User: The target is a bacterial GntR family transcriptional regulator: MKKTMEKHLTLREKILEHIRDAIISGALKAGSRVSEPELAERYGISRTPIREAFRQLESEGYLTVIPRRGAVVSEFSQKDVEDFYAIKSILEGYAARQACKRLTDKELDRLQANNERLAELAESNEIKTFFKVHNDFHEMFIKAADNEKLRELITSVVTRFQRLRFMSLSLPGRMKIVVQEHAKIISRLPTFCPDRQQFATIGYVKF

The starting minibinder is: DESFFDQFKGDRPKLIKLYQIIQEASGSGLSLTPEELEKLSFEELARAFRRVLKRALDSDDFFFFFS

Modelled complex:
């Protein structure tokens, strides 16, 4: 546990993290070009790990890959944003319906501890760590739904919009609102009635 | 604007499964069967999906929203 818990980054993972950070910070602006040859020269490495990193970043919505020329930093239309959040909210609501009878007291305690950590991170404005801990909340909740096909589907939809999800947390007051909504969800889960109509009242915010 | 649906061009079964979950979550309504969905062009399937999505969003139900 001790040594296997230490974080070890491969070259590919280091490239991924660097480019994600550059896009999030604004050092690489939306629509700007990212060159495979320039990065290969800069890091003193072959193009293969960079090309692999670009494919992963494209799947996550950070880049649009241009064959043989590198990539551009992706942009999302307003329609893409609306479609994504509509679909995500429906899928996660369906998962919550399936999770509420399955959560143990231990799992509820872990969700509560996770949300207490999120509250601390919101107060210190640590958005990058907040996003990671927030993703853990989602994973625990969706796993509790005990529906692997649903989990795979949510993952495939959400992965393309990781950048959008991260950037939404940077809006003023957004992290604190997330903490409040998680608290409502946690308080409702153990009391959920099996009547499917009650599902719509479990601490849910429509956008 | 078709960019959201482009991720499914190589994976029609995933889009069909998503359609079915959204239909179930919205409660009811006459909808295309799996067999009917399989026969649609990709563009027709995307239009059918937007219709079931609009129906789900127009319902009185509230859904989770996680950032």
């Amino acid at each position: 546990m001790k040594k296997t818990m230490e974080k070890h980054l491969t070259l590919r993972e280091k490239i991924l993290e660097h480019i994600r950070d550059a896009i999030i910070s604004g050092a690489l602006k939306a629509g700007s070009r990212v060159s495979e040859p320039e990065l290969a020269e800069r890091y003193g490495i072959s193009r293969t790990p960079i090309r692999e990193a670009f494919r992963q970043l494209e799947s996550e919505g950070y880049l649009t890959v241009i064959p043989r020329r590198g990539a551009v930093v992706s942009e999302f239309s307003q329609k893409d944003v609306e479609d994504f959040y509509a679909i995500k909210s429906i899928l996660e609501g369906y998962a919550a319906r399936q999770a509420c009878k399955r959560l143990t007291d231990k799992e509820l305690d872990r969700l509560q501890a996770n949300n207490e950590r999120l509250a601390e991170l919101a107060e210190s404005n640590e958005i990058k760590t907040f996003f990671k801990v927030h993703n853990d909340f989602h994973e625990m909740f969706i796993k509790a739904a005990d529906n692997e096909k649903l989990r795979e589907l949510i993952t495939s939809v959400v992965t393309r919009f990781q950048r959008l999800r991260f950037m939404s947390l940077s809006l003023p007051g957004r992290m604190k609102i997330v903490v409040q909504e998680h608290a409502k969800i946690i308080s409702r889960l153990p009391t959920f009635c099996p009547d499917r109509q009650q599902f719509a009242t479990i601490g849910y915010v429509k956008f | 604007d078709e960019s959201f649906f482009d991720q499914f061009k190589g994976d029609r079964p995933k889009l069909i499964k998503l359609y079915q979950i959204i239909q179930e979550a919205s409660g009811s309504g006459l909808s295309l069967t799996p067999e009917e969905l399989e026969k649609l062009s990709f563009e027709e399937l995307a239009r059918a999906f937007r219709r079931v999505l609009k129906r789900a969003l127009d319902s009185d139900d509230f859904f989770f929203f996680f950032s």

Where do they meet?

Expert: Binder helices 1, 2 and 4 cover a largely helical site, where the target's nonpolar Ile87, Ile90, Leu91, Leu153 and Val157 lie among polar residues such as Asp80, Ser156 and Arg160. All structures and binding outcomes here come from computation, not measurement.

User: Tighter or looser binding after changing binder leucine 18 to aspartate?

Expert: Looser, by prediction. Leu18, in helix 2, rests against the target's Ile87, Leu91 and Leu153, whereas the aspartate variant cannot be placed reliably. Burying a charge in that greasy patch is probably costly, and leucine stays.

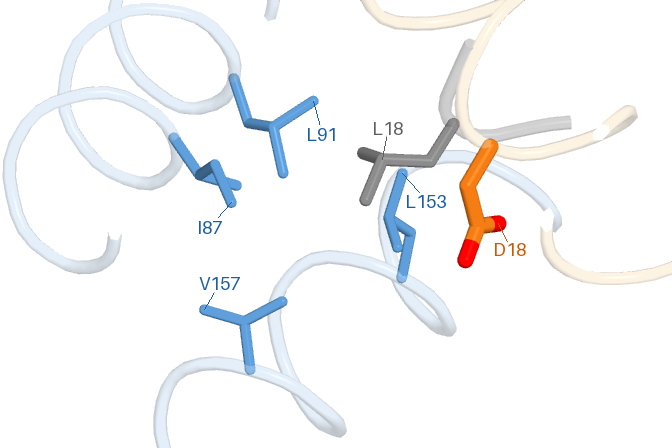
Leucine 18 to aspartate, with the old side chain gray, the new one orange, and target Ile87, Leu91, Leu153 and Val157 blue. These views use one predicted model apiece and draw its polar contacts as dashes; the text goes by what most predictions agree on, which may be fewer bonds.

User: Is combining glutamine 7 to valine, phenylalanine 64 to valine and phenylalanine 66 to leucine an upgrade?

Expert: No, more of a predicted sidegrade, so it is not kept. Position 7, in helix 1, still touches target Arg160. In helix 5, two glancing phenylalanines give way to Val64 against target Ser89 and Tyr204, and Leu66 against Glu181. Hydrogen bonds to target Asp80 and Arg165 disappear, perhaps offsetting the added packing.

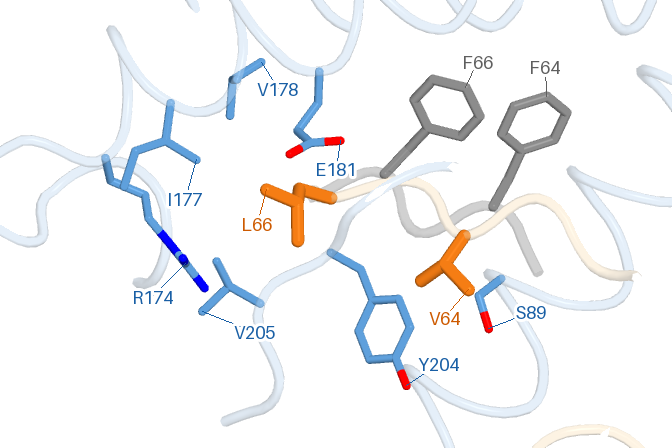
Phenylalanine 64 to valine and phenylalanine 66 to leucine, with target Ser89, Glu181 and Tyr204.

User: Is the interaction likely to be reinforced by phenylalanine 66 to glutamine?

Expert: No, likely left as is. Phe66 only grazes target His134 and His138, while glutamine lies against Glu181 and Val205. Binder Ser3 loses its hydrogen bond to target Asp80, suggesting another even trade. The starting design stands.

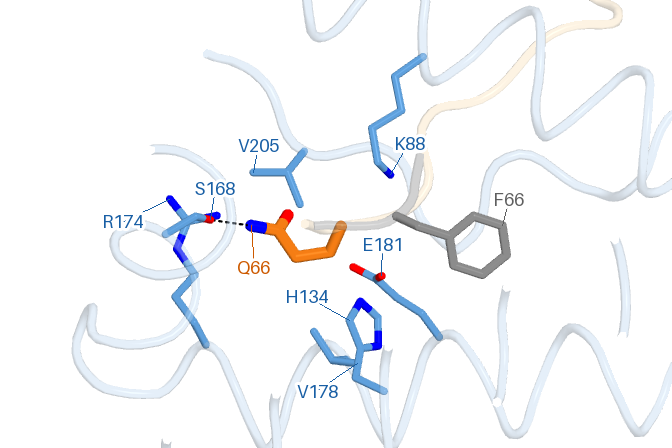
Phenylalanine 66 to glutamine, with target His134, Glu181 and Val205.

User: In the model, does phenylalanine 63 to alanine tighten or loosen the complex?

Expert: Neither; the modelled complex holds about as well, and the substitution is dropped. In this design the helix 5 ring merely brushes target Ser89 and Ile90, and alanine still reaches Ser89, so there is apparently little to lose.

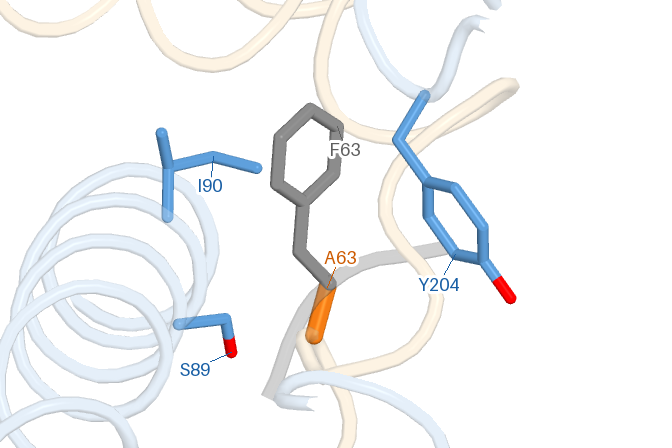
Phenylalanine 63 to alanine, with target Ser89, Ile90 and Tyr204.

User: Is the phenylalanine 8 to tyrosine variant likely to gain or lose affinity?

Expert: Likely to gain, and it becomes the best design so far. Phe8, in helix 1, has no stable target contact, and tyrosine, with its added hydroxyl, only skims target Val157. The contacts do not explain the gain.

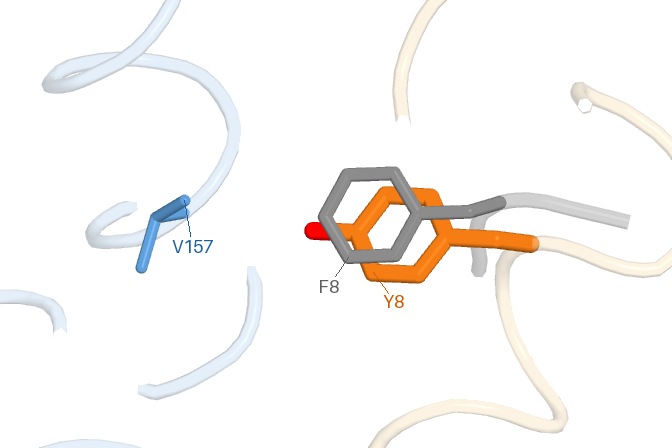
Phenylalanine 8 to tyrosine, with target Val157.

User: Which binds more tightly, the lysine 14 to glutamine variant or the best design so far?

Expert: The variant is predicted to, and it is carried forward. Lys14, in helix 2, simply leans on target Ser156, whereas glutamine hydrogen-bonds to it. A neutral amide seems a better partner for that hydroxyl.

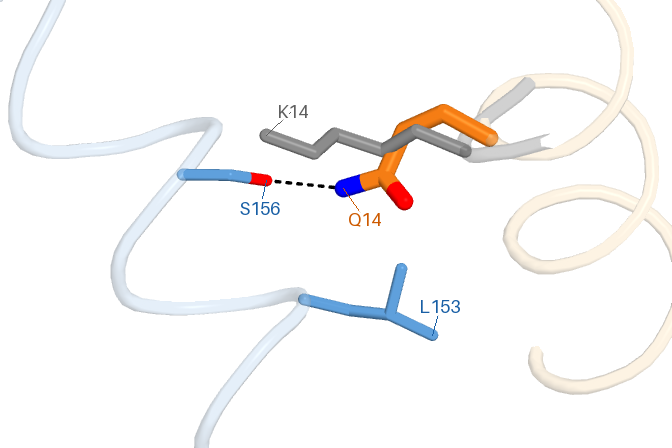
Lysine 14 to glutamine, with target Leu153 and Ser156.

User: Tighter or looser after isoleucine 21 to valine, aspartate 61 to proline and serine 67 to glutamine?

Expert: Tighter in the model, so all three are kept. In helix 2, the smaller Val21 retains target Tyr94 and Leu153 and exchanges Leu150 for Leu91 and Lys149. Position 61, in helix 5, makes no lasting target contact either way. The backbone of terminal residue 67 hydrogen-bonds to target Arg174 instead of His134 and Arg165. This step cannot show which substitution matters.

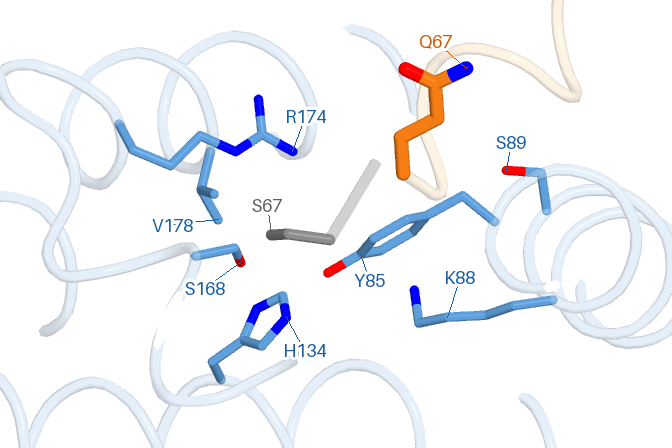
Serine 67 to glutamine, with target His134 and Arg174.

User: Is arginine 50 to glutamate, with alanine 56 to phenylalanine and phenylalanine 66 to tyrosine, an upgrade?

Expert: No, a large predicted downgrade, and it is discarded. In helix 4, Arg50's salt bridge to target Asp83 becomes a pairing of negative charges, while position 56 still meets Ile90. Binder Phe66 by now nestles against target Ser89, Glu92, Gly93, Ala96, His138 and Ile185, but tyrosine makes only faint contacts, and the binder shifts. Repulsion, added bulk and lost packing could each contribute.

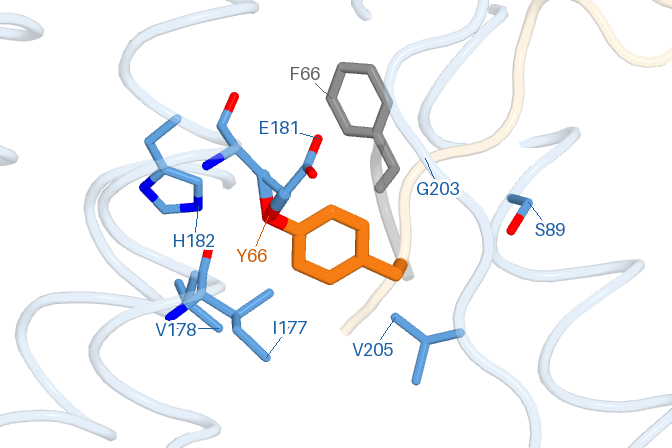
Phenylalanine 66 to tyrosine, with target Ser89, Glu181, Gly203 and Val205.

User: Is the interaction likely to be reinforced by alanine 25 to tyrosine?

Expert: No, likely undermined, so alanine stays. Ala25, in helix 2, sits against target Tyr94 and hydrogen-bonds to Arg97 through its backbone. Tyrosine adds packing with Ile90 and Arg97, but binder Val21 and Glu24 lose their hold on Tyr94. The large ring probably crowds its neighbours.

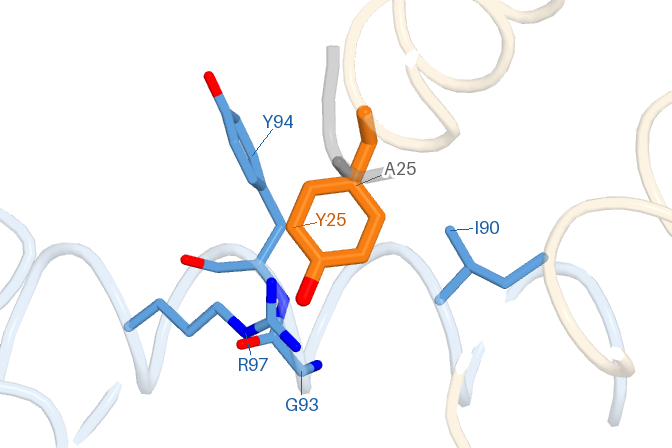
Alanine 25 to tyrosine, with target Ile90, Tyr94 and Arg97.

User: Do glutamine 7 to histidine, phenylalanine 63 to alanine and phenylalanine 64 to leucine together tighten or loosen the complex?

Expert: They greatly loosen the modelled complex and are not kept. Phe63 now lies on target Ser89, Ile90 and Gly93, and alanine loses all of that. His7 keeps a hydrogen bond to target Arg160, through its backbone, and position 64 gives up only a light touch on Glu181. Losing Phe63 is a plausible cause, though this step does not isolate it.

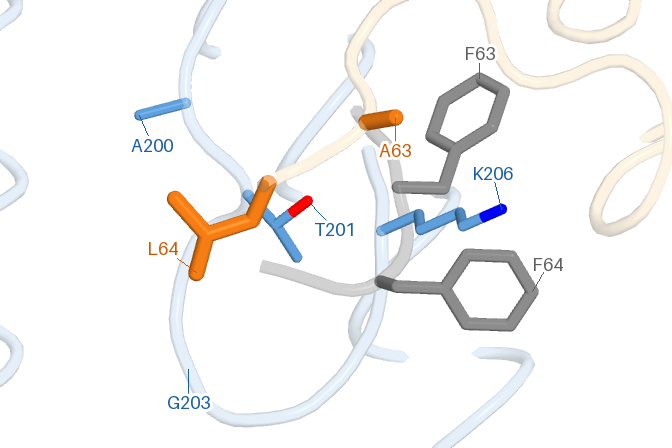
Phenylalanine 63 to alanine and phenylalanine 64 to leucine, with the old binder overlaid on the new pose near target Ala200, Thr201, Gly203 and Lys206.

User: Is reverting glutamine 67 to serine likely to gain or lose affinity?

Expert: Likely neither; affinity probably holds, and Gln67 remains. A hydrogen bond to target Glu181 replaces the backbone bond to Arg174. This suggests that the earlier gain owes more to binder Val21, Pro61 or both.

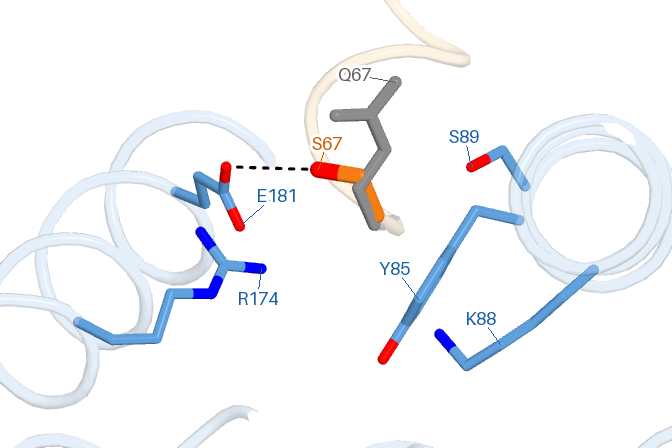
Glutamine 67 to serine, with target Arg174 and Glu181.

User: Which binds more tightly, the phenylalanine 65 to tyrosine variant or the best design so far?

Expert: Neither; they look equivalent in the predictions, so Phe65 stays. Both rings reach from helix 5 to target Lys184 and Ile185, and the hydroxyl appears to add nothing useful.

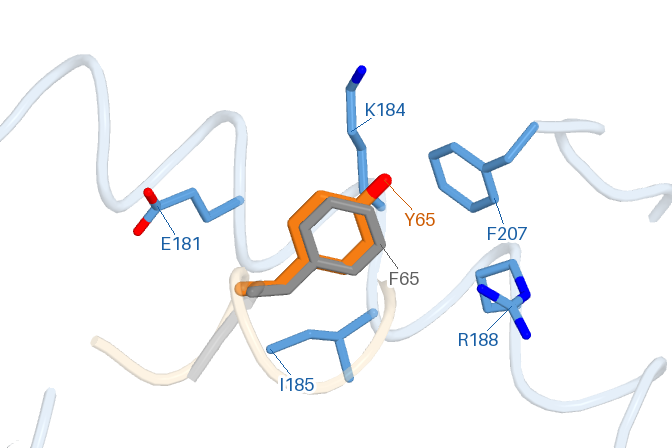
Phenylalanine 65 to tyrosine, with target Lys184 and Ile185.

User: Tighter or looser after isoleucine 22 to valine?

Expert: Neither, really, as computed. The shorter helix 2 side chain keeps target Ile90 but no longer reaches Ile87, which other binder residues may cover well enough. Ile22 is retained.

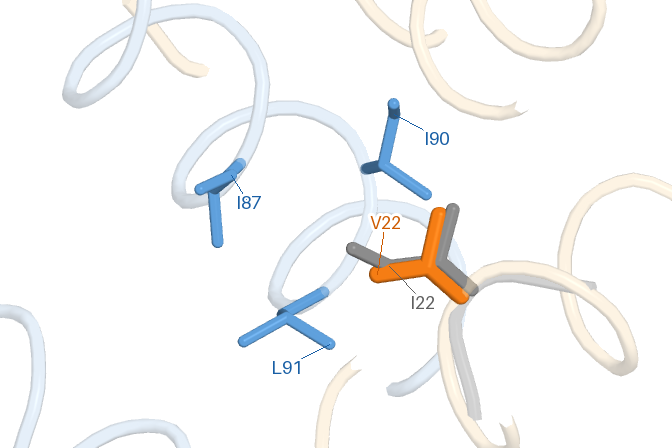
Isoleucine 22 to valine, with target Ile87, Ile90 and Leu91.

User: Is leucine 18 to threonine an upgrade?

Expert: No, a predicted downgrade, so leucine stays. Leu18 fits among target Ile87, Leu91, Leu153 and Val157, while the smaller, more polar threonine scarcely reaches Ile87 and Leu153. Together with the aspartate result, this suggests the patch needs a sizeable nonpolar side chain.

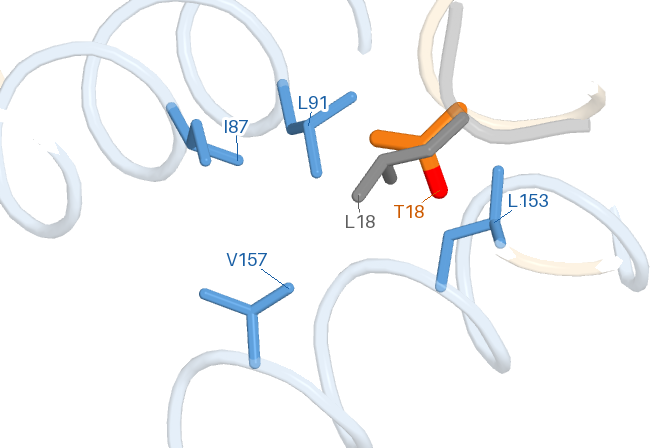
Leucine 18 to threonine, with target Ile87, Leu91, Leu153 and Val157.

User: Is the interaction likely to be reinforced by phenylalanine 63 to valine?

Expert: No, likely undermined severely, and it is rejected. Valine loses the ring's contacts with target Ser89, Ile90 and Gly93. The binder moves, and its Phe62 and Phe65 both come off target Ile185. Alanine is tolerated in the starting design, where this ring is hardly engaged, so Phe63 seems to matter once helix 5 lies closely against the target.

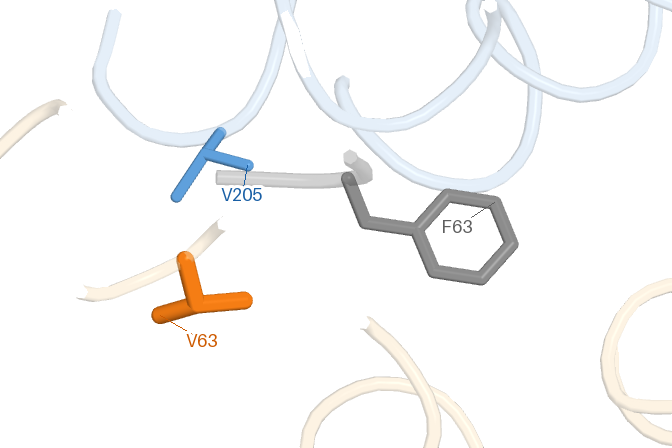
Phenylalanine 63 to valine, with the old binder overlaid on the new pose near target Val205.

User: Do leucine 57 to methionine, phenylalanine 62 to valine and phenylalanine 66 to asparagine tighten or loosen the complex?

Expert: They loosen the modelled complex sharply, and none is kept. Met57, in helix 4, preserves leucine's contacts with target Ala86 and Ile90. In helix 5, Phe62 spans target Gly93, Ala96, Arg97, Ile185, Arg188 and Phe192, whereas valine holds none of them. Asn66 only grazes the target, and the binder shifts. Removing the two rings probably explains the loss, but their shares cannot be separated.

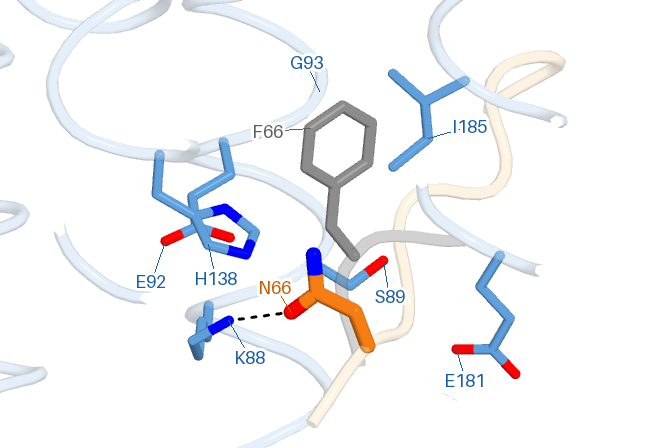
Phenylalanine 66 to asparagine, with target Lys88, Ser89, His138 and Ile185.

User: Which design is best overall?

Expert: The one combining phenylalanine 8 to tyrosine, lysine 14 to glutamine, isoleucine 21 to valine, aspartate 61 to proline and serine 67 to glutamine. It is predicted to bind far better than the start: DESFFDQYKGDRPQLIKLYQVIQEASGSGLSLTPEELEKLSFEELARAFRRVLKRALDSDPFFFFFQ

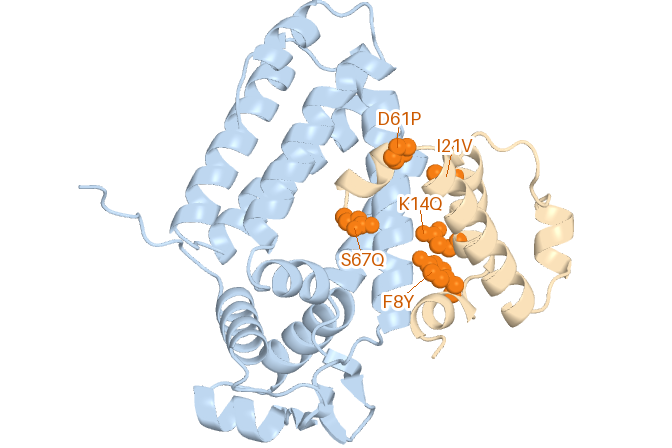
The final complex, with the target pale blue, the binder pale orange and the side chains that differ from the start as orange spheres.

User: What does this target want from a binder?

Expert: The predictions favor a nonpolar core, with binder Leu18 among target Ile87, Leu91, Leu153 and Val157, supported by Val21, Ile22 and helix 4, and a small residue at 25 beside target Tyr94. They also favor aromatic rings along helix 5. The evidence is clearest for Phe63 and comes from combined substitutions for Phe62 and Phe66, while position 65 accepts phenylalanine or tyrosine.

Around that core, they favor binder Gln14 hydrogen-bonding to target Ser156, Tyr8 for reasons that remain unclear, and possibly Arg50 paired with target Asp83. They argue against charged or small polar residues at 18, a bulky ring at 25, and shrinking the helix 5 rings once these are seated on the target.